The binder covered an acidic face of its target, an acyl carrier protein from a Nitrospiraceae bacterium. There, a helix with exposed hydrophobic side chains lay between loops carrying aspartates.

Target sequence: MSEEINNVILDVLAKHTQIDREKVNLETRLNSIGVDSLMMVEIIFDLEERFDISIPDPEFVGQQNKQFETVADVVRVVKDLIEQQTAS

Starting binder: QSEREKRRILRRVKREVFRRNLKRFRRLREEGGISREQLEELFQIMLRVSESMAEKYMKEKGELDEEEVEELVDMIVDEVDEEFDEVLKQ

The two are predicted to dock like this:
Amino acid sequence: MSEEINNVILDVLAKHTQIDREKVNLETRLNSIGVDSLMMVEIIFDLEERFDISIPDPEFVGQQNKQFETVADVVRVVKDLIEQQTAS
Amino acid sequence: QSEREKRRILRRVKREVFRRNLKRFRRLREEGGISREQLEELFQIMLRVSESMAEKYMKEKGELDEEEVEELVDMIVDEVDEEFDEVLKQ
């Protein structure tokens, strides 16, 4: 489960940034690989579809999203939502 | 399952409406002619219009086929364009 989630997230990030997947790790800062606020919205929509979850719509535009600074932040939020929205 | 299917359609609709407006959002952000607050307002308007119109349309039509989803997206994009023009006119 945990490795599958990580792999899907890395695939989505690589797809949108065009960066080799092996160059991205959990400590990678999203802005260092070219993820801006609008691209983050696209990534969030892709993740919602792939995991069948609903990610609350924070303030994405105009400023870097403080909730999502690193890849690890994305992984943590996705894992939490999967547990909340699929667990009894 | 009906509620889950409705949420999937809503997510798809929001994504497609956003994609059709993505070029406009990028241009507005890069040109710097509007405030950060106005750009966020436009984004929230897009989300709210998408949710409101999608819910109304699904309530009237029930489950939607691919053609009906595309029709809904077209209608939402048109409404969003009008609302953006109102905000940007200010």
């Amino acid at each position: 489960m945990s490795e599958e989630i990580n792999n899907v997230i890395l695939d989505v990030l690589a797809k949108h940034t065009q960066i080799d997947r092996e160059k991205v790790n959990l400590e990678t800062r999203l802005n260092s690989i070219g993820v801006d606020s609008l691209m983050m919205v696209e990534i969030i929509f892709d993740l919602e579809e792939r995991f069948d979850i609903s990610i609350p719509d924070p303030e994405f535009v105009g400023q870097q999203n403080k909730q999502f600074e690193t890849v690890a932040d994305v992984v943590r939020v996705v894992k939490d939502l999967i547990e909340q929205q699929t667990a009894s | 399952q009906s509620e889950r299917e409705k949420r999937r359609i809503l997510r798809r609709v929001k994504r497609e409406v956003f994609r059709r407006n993505l070029k406009r959002f990028r241009r507005l952000r890069e040109e710097g002619g509007i405030s950060r607050e106005q750009l966020e307002e436009l984004f929230q308007i897009m989300l709210r219009v998408s949710e409101s119109m999608a819910e109304k349309y699904m309530k009237e039509k029930g489950e939607l086929d691919e053609e009906e989803v595309e029709e809904l997206v077209d209608m939402i994009v048109d409404e969003v364009d009008e609302e953006f023009d109102e905000v940007l006119k200010q």

All structures and outcomes here were computed, so each change in binding is a prediction rather than a measurement.

The binder's first helix rested Phe18 and Phe25 on the target's hydrophobic patch, around Leu38, Val41 and Phe45, and paired arginines and a lysine with nearby acids. Its second helix lay along the target's loop from Asp57 to Gln63. Each trial altered the parent sequence, meaning the best design up to that point. Swapped residues always belong to the binder.

Trial 1 put aspartate in place of Glu40 and leucine in place of Phe43, both in the second helix. The modelled interaction got stronger. Glu40 had sat near the target's like-charged Glu59, whereas the shorter aspartate hydrogen-bonded to the target's Ser37. Leu43 kept the phenylalanine's contacts with the target's Val41 and Val61, left Phe60, and reached Ser37 and Leu38. Less repulsion or a better fit could explain the gain, and both swaps entered the parent sequence.

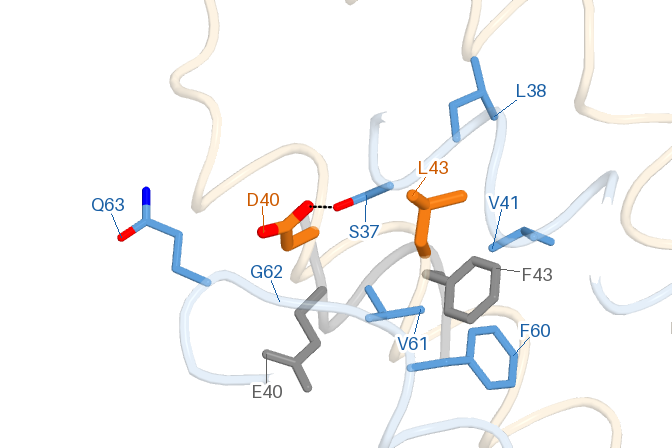
Leucine in place of Phe43 and aspartate in place of Glu40 near the target's Ser37, Leu38, Val41 and Val61, with old side chains gray, new ones orange and target residues blue. Dashes in these pictures mark polar contacts in a single prediction; the text goes by what most predictions agree on, which may be fewer bonds.

Trial 2 placed leucine in place of Lys61 in the second helix and asparagine in place of Asp81 in the third. The modelled interface was essentially unchanged. Neither position touched the target steadily before or after, and the parent sequence stood.

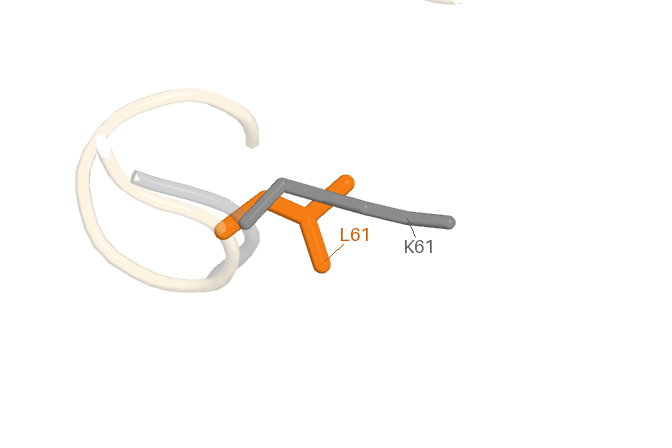
Leucine in place of Lys61, with no target residue near enough to draw.

With methionine in place of Arg15 and threonine in place of Arg29, both in the first helix, trial 3 was about as likely to bind, by the model. Met15 still lay against the target's Phe45, but the salt bridges to its Glu49 and Asp36 disappeared. These bridges may have been dispensable, or offset by a new one from the binder's Arg7 to the target's Asp52. Neither swap was kept.

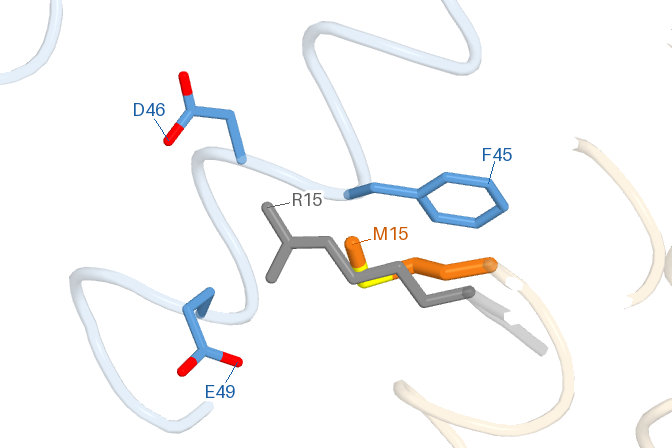
Methionine in place of Arg15, beside the target's Phe45, Asp46 and Glu49.

Trial 4 gave the second helix valine in place of Glu37, tyrosine in place of Leu43 and serine in place of Gln44. The modelled interface deteriorated sharply. Tyr43 lost the leucine's contacts with the target's Val41 and Val61, and Ser44 lost the glutamine's hydrogen bond to the Val61 backbone. Glu37 had scarcely been involved. A large ring with a polar tip may have suited this hydrophobic spot poorly, though no swap was tested alone. All were discarded.

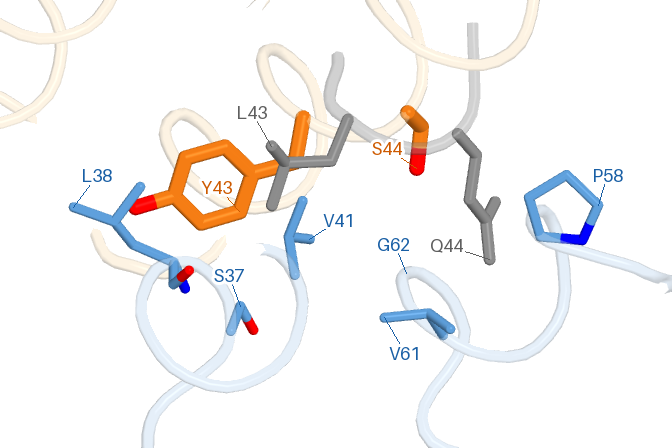
Tyrosine in place of Leu43 and serine in place of Gln44, near the target's Leu38, Val41 and Val61.

In trial 5, serine in place of Phe18 and serine in place of Phe25 made the design far less likely to bind, by the model. Phe18 had spanned the target's Leu38, Val41, Glu42 and Phe45, while Phe25 covered Leu38. The variant could not be placed reliably on the target, probably because small polar side chains left that patch uncovered. The phenylalanines stayed.

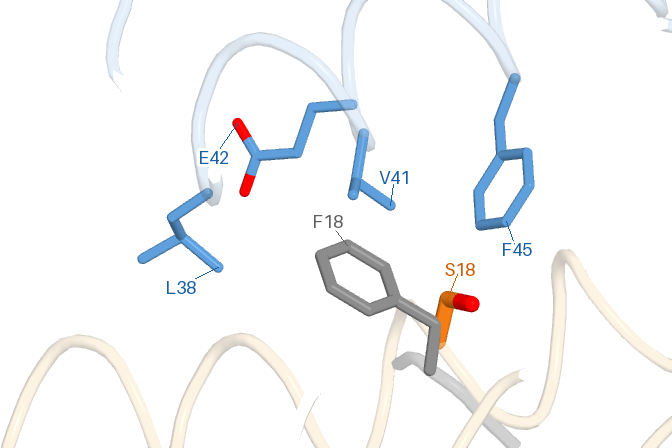
Serine in place of Phe18, facing the target's Leu38, Val41, Glu42 and Phe45.

Trial 6 combined leucine in place of Phe18 with histidine in place of Arg29, and the modelled interaction got weaker. Leu18 reached only the target's Phe45, and His29 made a hydrogen bond to Asp36 instead of a salt bridge. Since losing Arg29 had been tolerated in trial 3, the missing ring was the likelier cause. The parent sequence was retained.

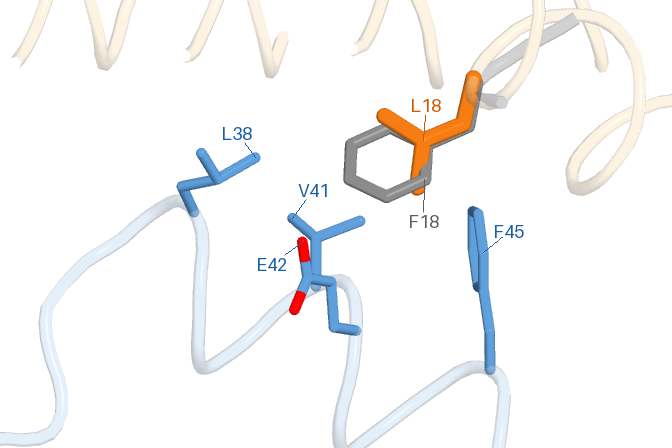
Leucine in place of Phe18, with the target's Leu38, Val41, Glu42 and Phe45.

Glutamate in place of Arg15 and alanine in place of Leu47 came together in trial 7. The modelled interface deteriorated. Glu15 still touched the target's Phe45 but gave up the bridge to Glu49, adding negative charge against an acidic surface. In the second helix, Leu47 had nestled against the target's Phe45, Asp57 and Phe60, while alanine met only Pro58. Either change could have hurt, and both were dropped.

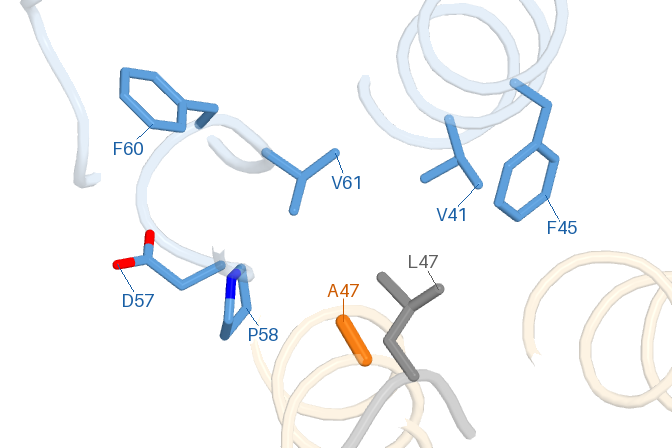
Alanine in place of Leu47, near the target's Phe45, Asp57, Pro58 and Phe60.

Trial 8 changed the first helix, with leucine in place of Arg7 and tyrosine in place of Lys14. By the model, binding became much less likely. Arg7 had touched the target's Ser54 and hydrogen-bonded to its Gln85 backbone. Lys14 had lain across the target's Phe45 and paired with Asp57, a dual role that uncharged tyrosine could not fill. No dependable arrangement emerged to show which loss mattered, and the variant was set aside.

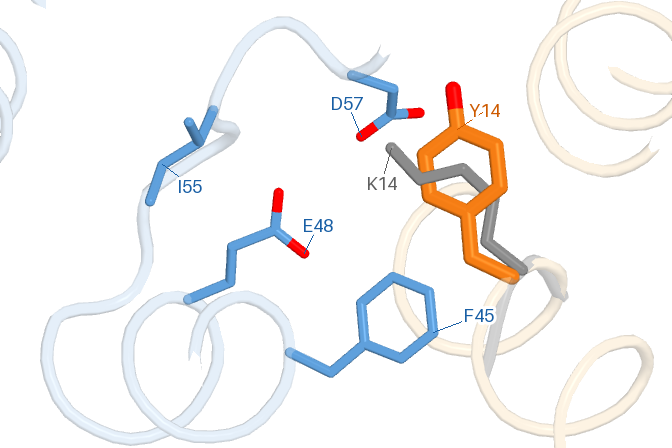
Tyrosine in place of Lys14, laid onto the parent's pose beside the target's Phe45, Glu48, Ile55 and Asp57.

Trial 9 introduced aspartate in place of Arg4, leucine in place of Lys14 and leucine in place of Asp40. The modelled interaction weakened. The first helix lost the bridges these positions had made to the target's Asp52 and Asp57, and Leu40 touched the target's Ser37 without hydrogen-bonding to it. The binder's Arg11 found new partners, including Asp57, but apparently could not compensate. Nothing was carried forward.

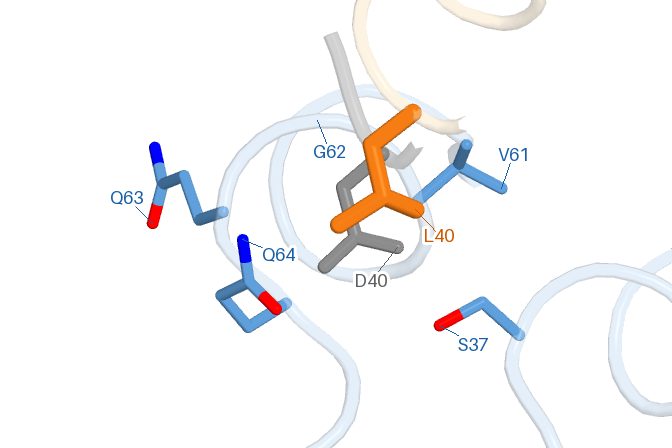
Leucine in place of Asp40, near the target's Ser37, Val61 and Gly62.

For trial 10, tyrosine in place of Leu22 and arginine in place of Glu37 left the modelled interaction about the same. On the first helix, Tyr22 leaned on the target's Glu42, which leucine had only grazed, but the binder's Arg26 lost its bridge to that residue, perhaps cancelling any benefit. Arg37 found no lasting partner. The parent sequence remained.

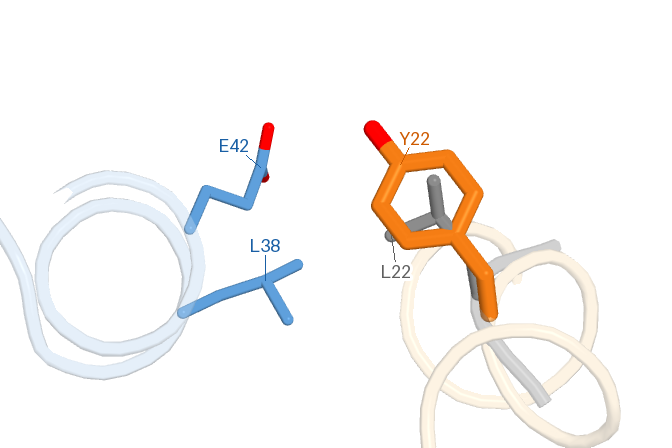
Tyrosine in place of Leu22, beside the target's Leu38 and Glu42.

Trial 11 used phenylalanine in place of Arg26 and arginine in place of Leu47. The modelled interface deteriorated severely, and the binder's position became uncertain. The swaps removed the partner of the target's Glu42 and put a charge where leucine had met Phe45 and Phe60. That bridge had vanished without net cost in trial 10, making Arg47 the stronger suspect. Both swaps were rejected.

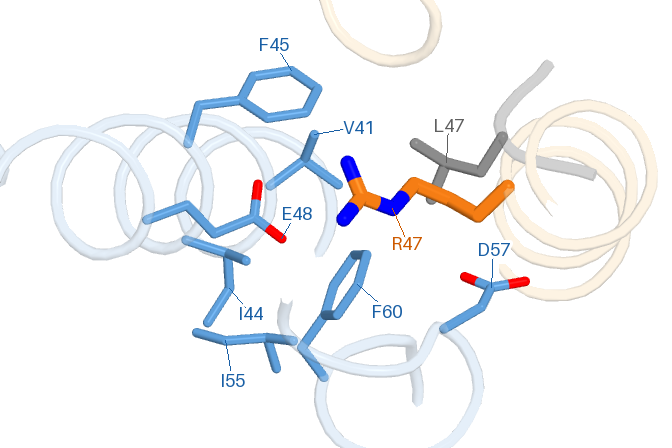
Arginine in place of Leu47, among the target's Val41, Phe45, Asp57 and Phe60.

Trial 12, with phenylalanine in place of Arg29 and lysine in place of Leu47, was less likely to bind, by the model. Phe29 hardly reached the target's Asp36. Lys47 touched Asp57 without forming a salt bridge and lost both of the target's phenylalanines. Together with the alanine and arginine variants, this suggested that position 47 needed hydrophobic bulk. The parent sequence held.

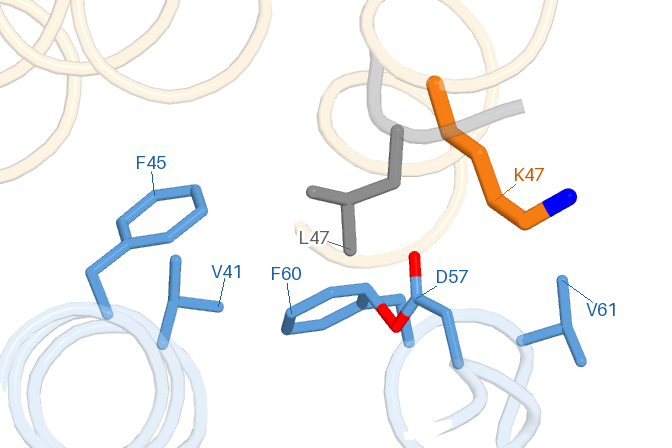
Lysine in place of Leu47, near the target's Phe45, Asp57 and Phe60.

Trial 13 brought glutamate in place of Arg7, glutamine in place of Arg36 and serine in place of Gln44. The modelled interface improved. Glu7 hydrogen-bonded to the target's Ser54, while the binder's Arg4 took over the bond to the Gln85 backbone and, like Arg11, gained one to the backbone of the Asp52 loop. In the second helix, position 36 traded contact with the target's Gln63 for a hydrogen bond to Ser37. These gains seemingly outweighed the lost bond from Gln44 to the target's Val61. All three swaps joined the parent sequence, and the presence of Ser44 here cast further suspicion on Tyr43 in trial 4.

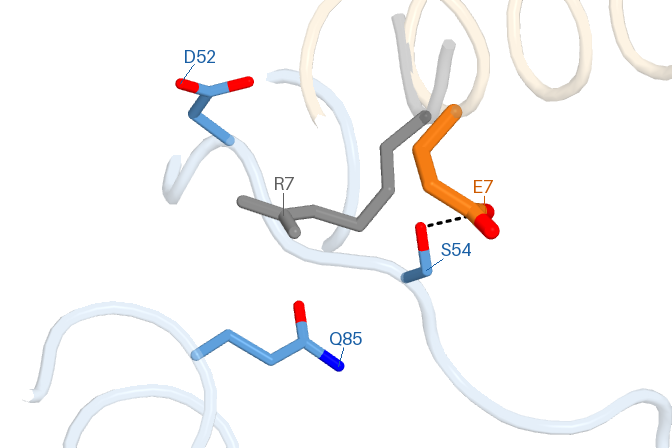
Glutamate in place of Arg7, near the target's Asp52, Ser54 and Gln85.

In trial 14, the second helix received arginine in place of Glu51 and arginine in place of Glu55. The modelled interaction grew stronger. Glu51 had sat close to the target's Asp57, and arginine turned that like-charge pairing into a salt bridge. Position 55 made no steady contact either way, although its new charge may have helped from a distance. Both swaps were adopted.

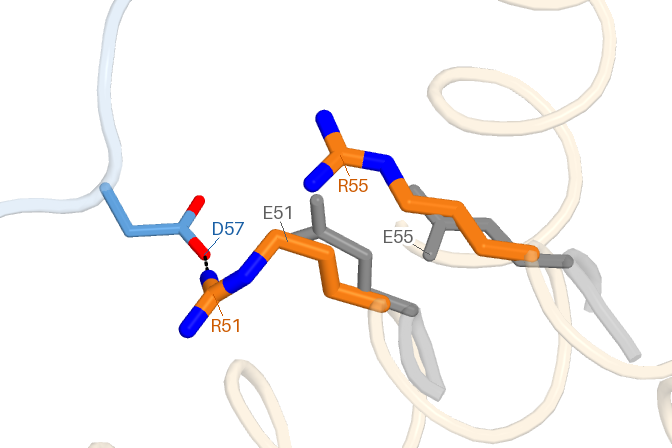
Arginine in place of Glu51 and arginine in place of Glu55, with the target's Asp57.

Tyrosine in place of Arg11 and tyrosine in place of Lys14 made trial 15 far less likely to bind, by the model. Arg11 had bridged to the target's Asp52 and hydrogen-bonded to Ser54 and the Ile53 backbone, while Lys14 paired with Asp57. Neutral rings presumably could not sustain this network, and no convincing complex was predicted. The parent sequence was kept.

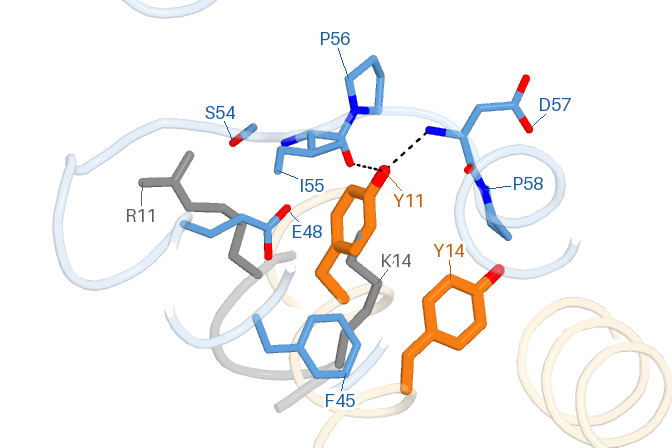
Tyrosine in place of Arg11 and tyrosine in place of Lys14, near the target's Phe45, Glu48, Ser54 and Asp57.

Trial 16 paired phenylalanine in place of Arg8 with isoleucine in place of Phe18, and the modelled interaction got much weaker. Phe8 lost the bridge to the target's Asp52, and Ile18, like leucine earlier, reached only Phe45. The Arg8 bridge had also disappeared in trials with no net change, which pointed more toward position 18. Neither swap survived.

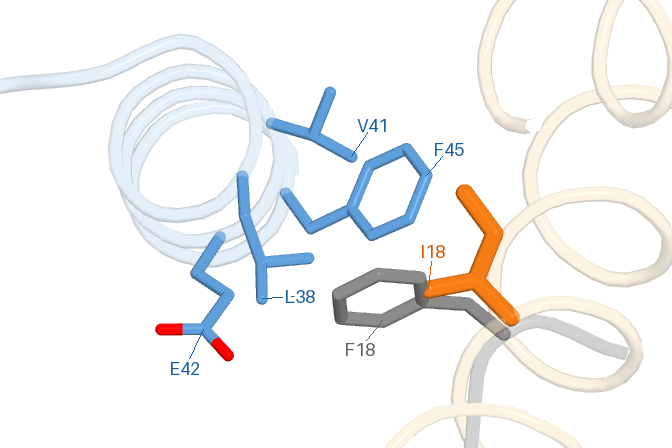
Isoleucine in place of Phe18, facing the target's Leu38, Val41, Glu42 and Phe45.

Trial 17 tried aspartate in place of Glu7 and aspartate in place of Glu37. The modelled interface held steady. Asp7 lost the hydrogen bond to the target's Ser54, suggesting that this bond contributed little, and Asp37 made no lasting contact. The parent sequence was unchanged.

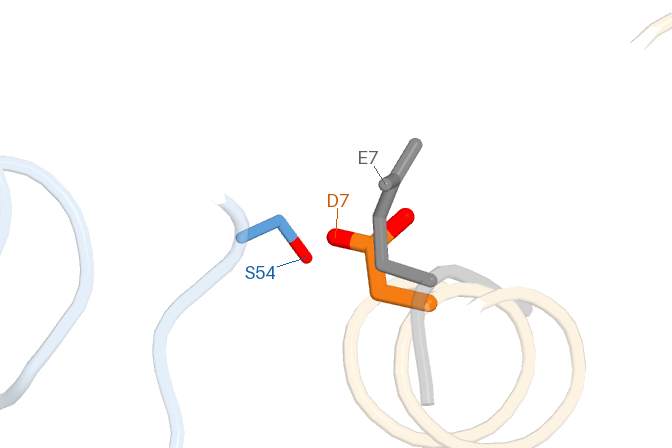
Aspartate in place of Glu7, beside the target's Ser54.

The best design was that of trial 14, carrying the swaps from trials 1, 13 and 14. By the model, it was far more likely to bind than the starting design, and its interface was predicted with confidence.

Final binder: QSEREKERILRRVKREVFRRNLKRFRRLREEGGISQEQLDELLSIMLRVSRSMARKYMKEKGELDEEEVEELVDMIVDEVDEEFDEVLKQ

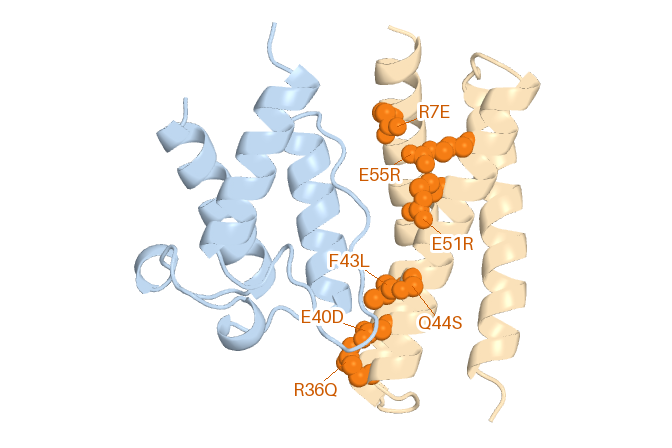
The whole final complex, with the target pale blue, the binder pale orange and side chains that differ from the start as orange spheres.

Although swaps were always tested in groups, the predictions favored a hydrophobic core ringed by charged and polar contacts. The core had the binder's Phe18, supported by Phe25, and leucines at 43 and 47 covering the target's Leu38, Val41, Phe45 and Phe60. Around it, the predictions favored long, positive side chains at binder positions 4, 11, 14 and 51 for the target's Asp52 and Asp57, and hydrogen-bonding ones at 36 and 40 for its Ser37. Binder positions 7, 22, 29 and 37 appeared more forgiving. The predictions argued against losing the ring at 18, tyrosine at 43, small or charged residues at 47, neutral replacements for Arg11 or Lys14, and glutamates pointing at the target's own acids.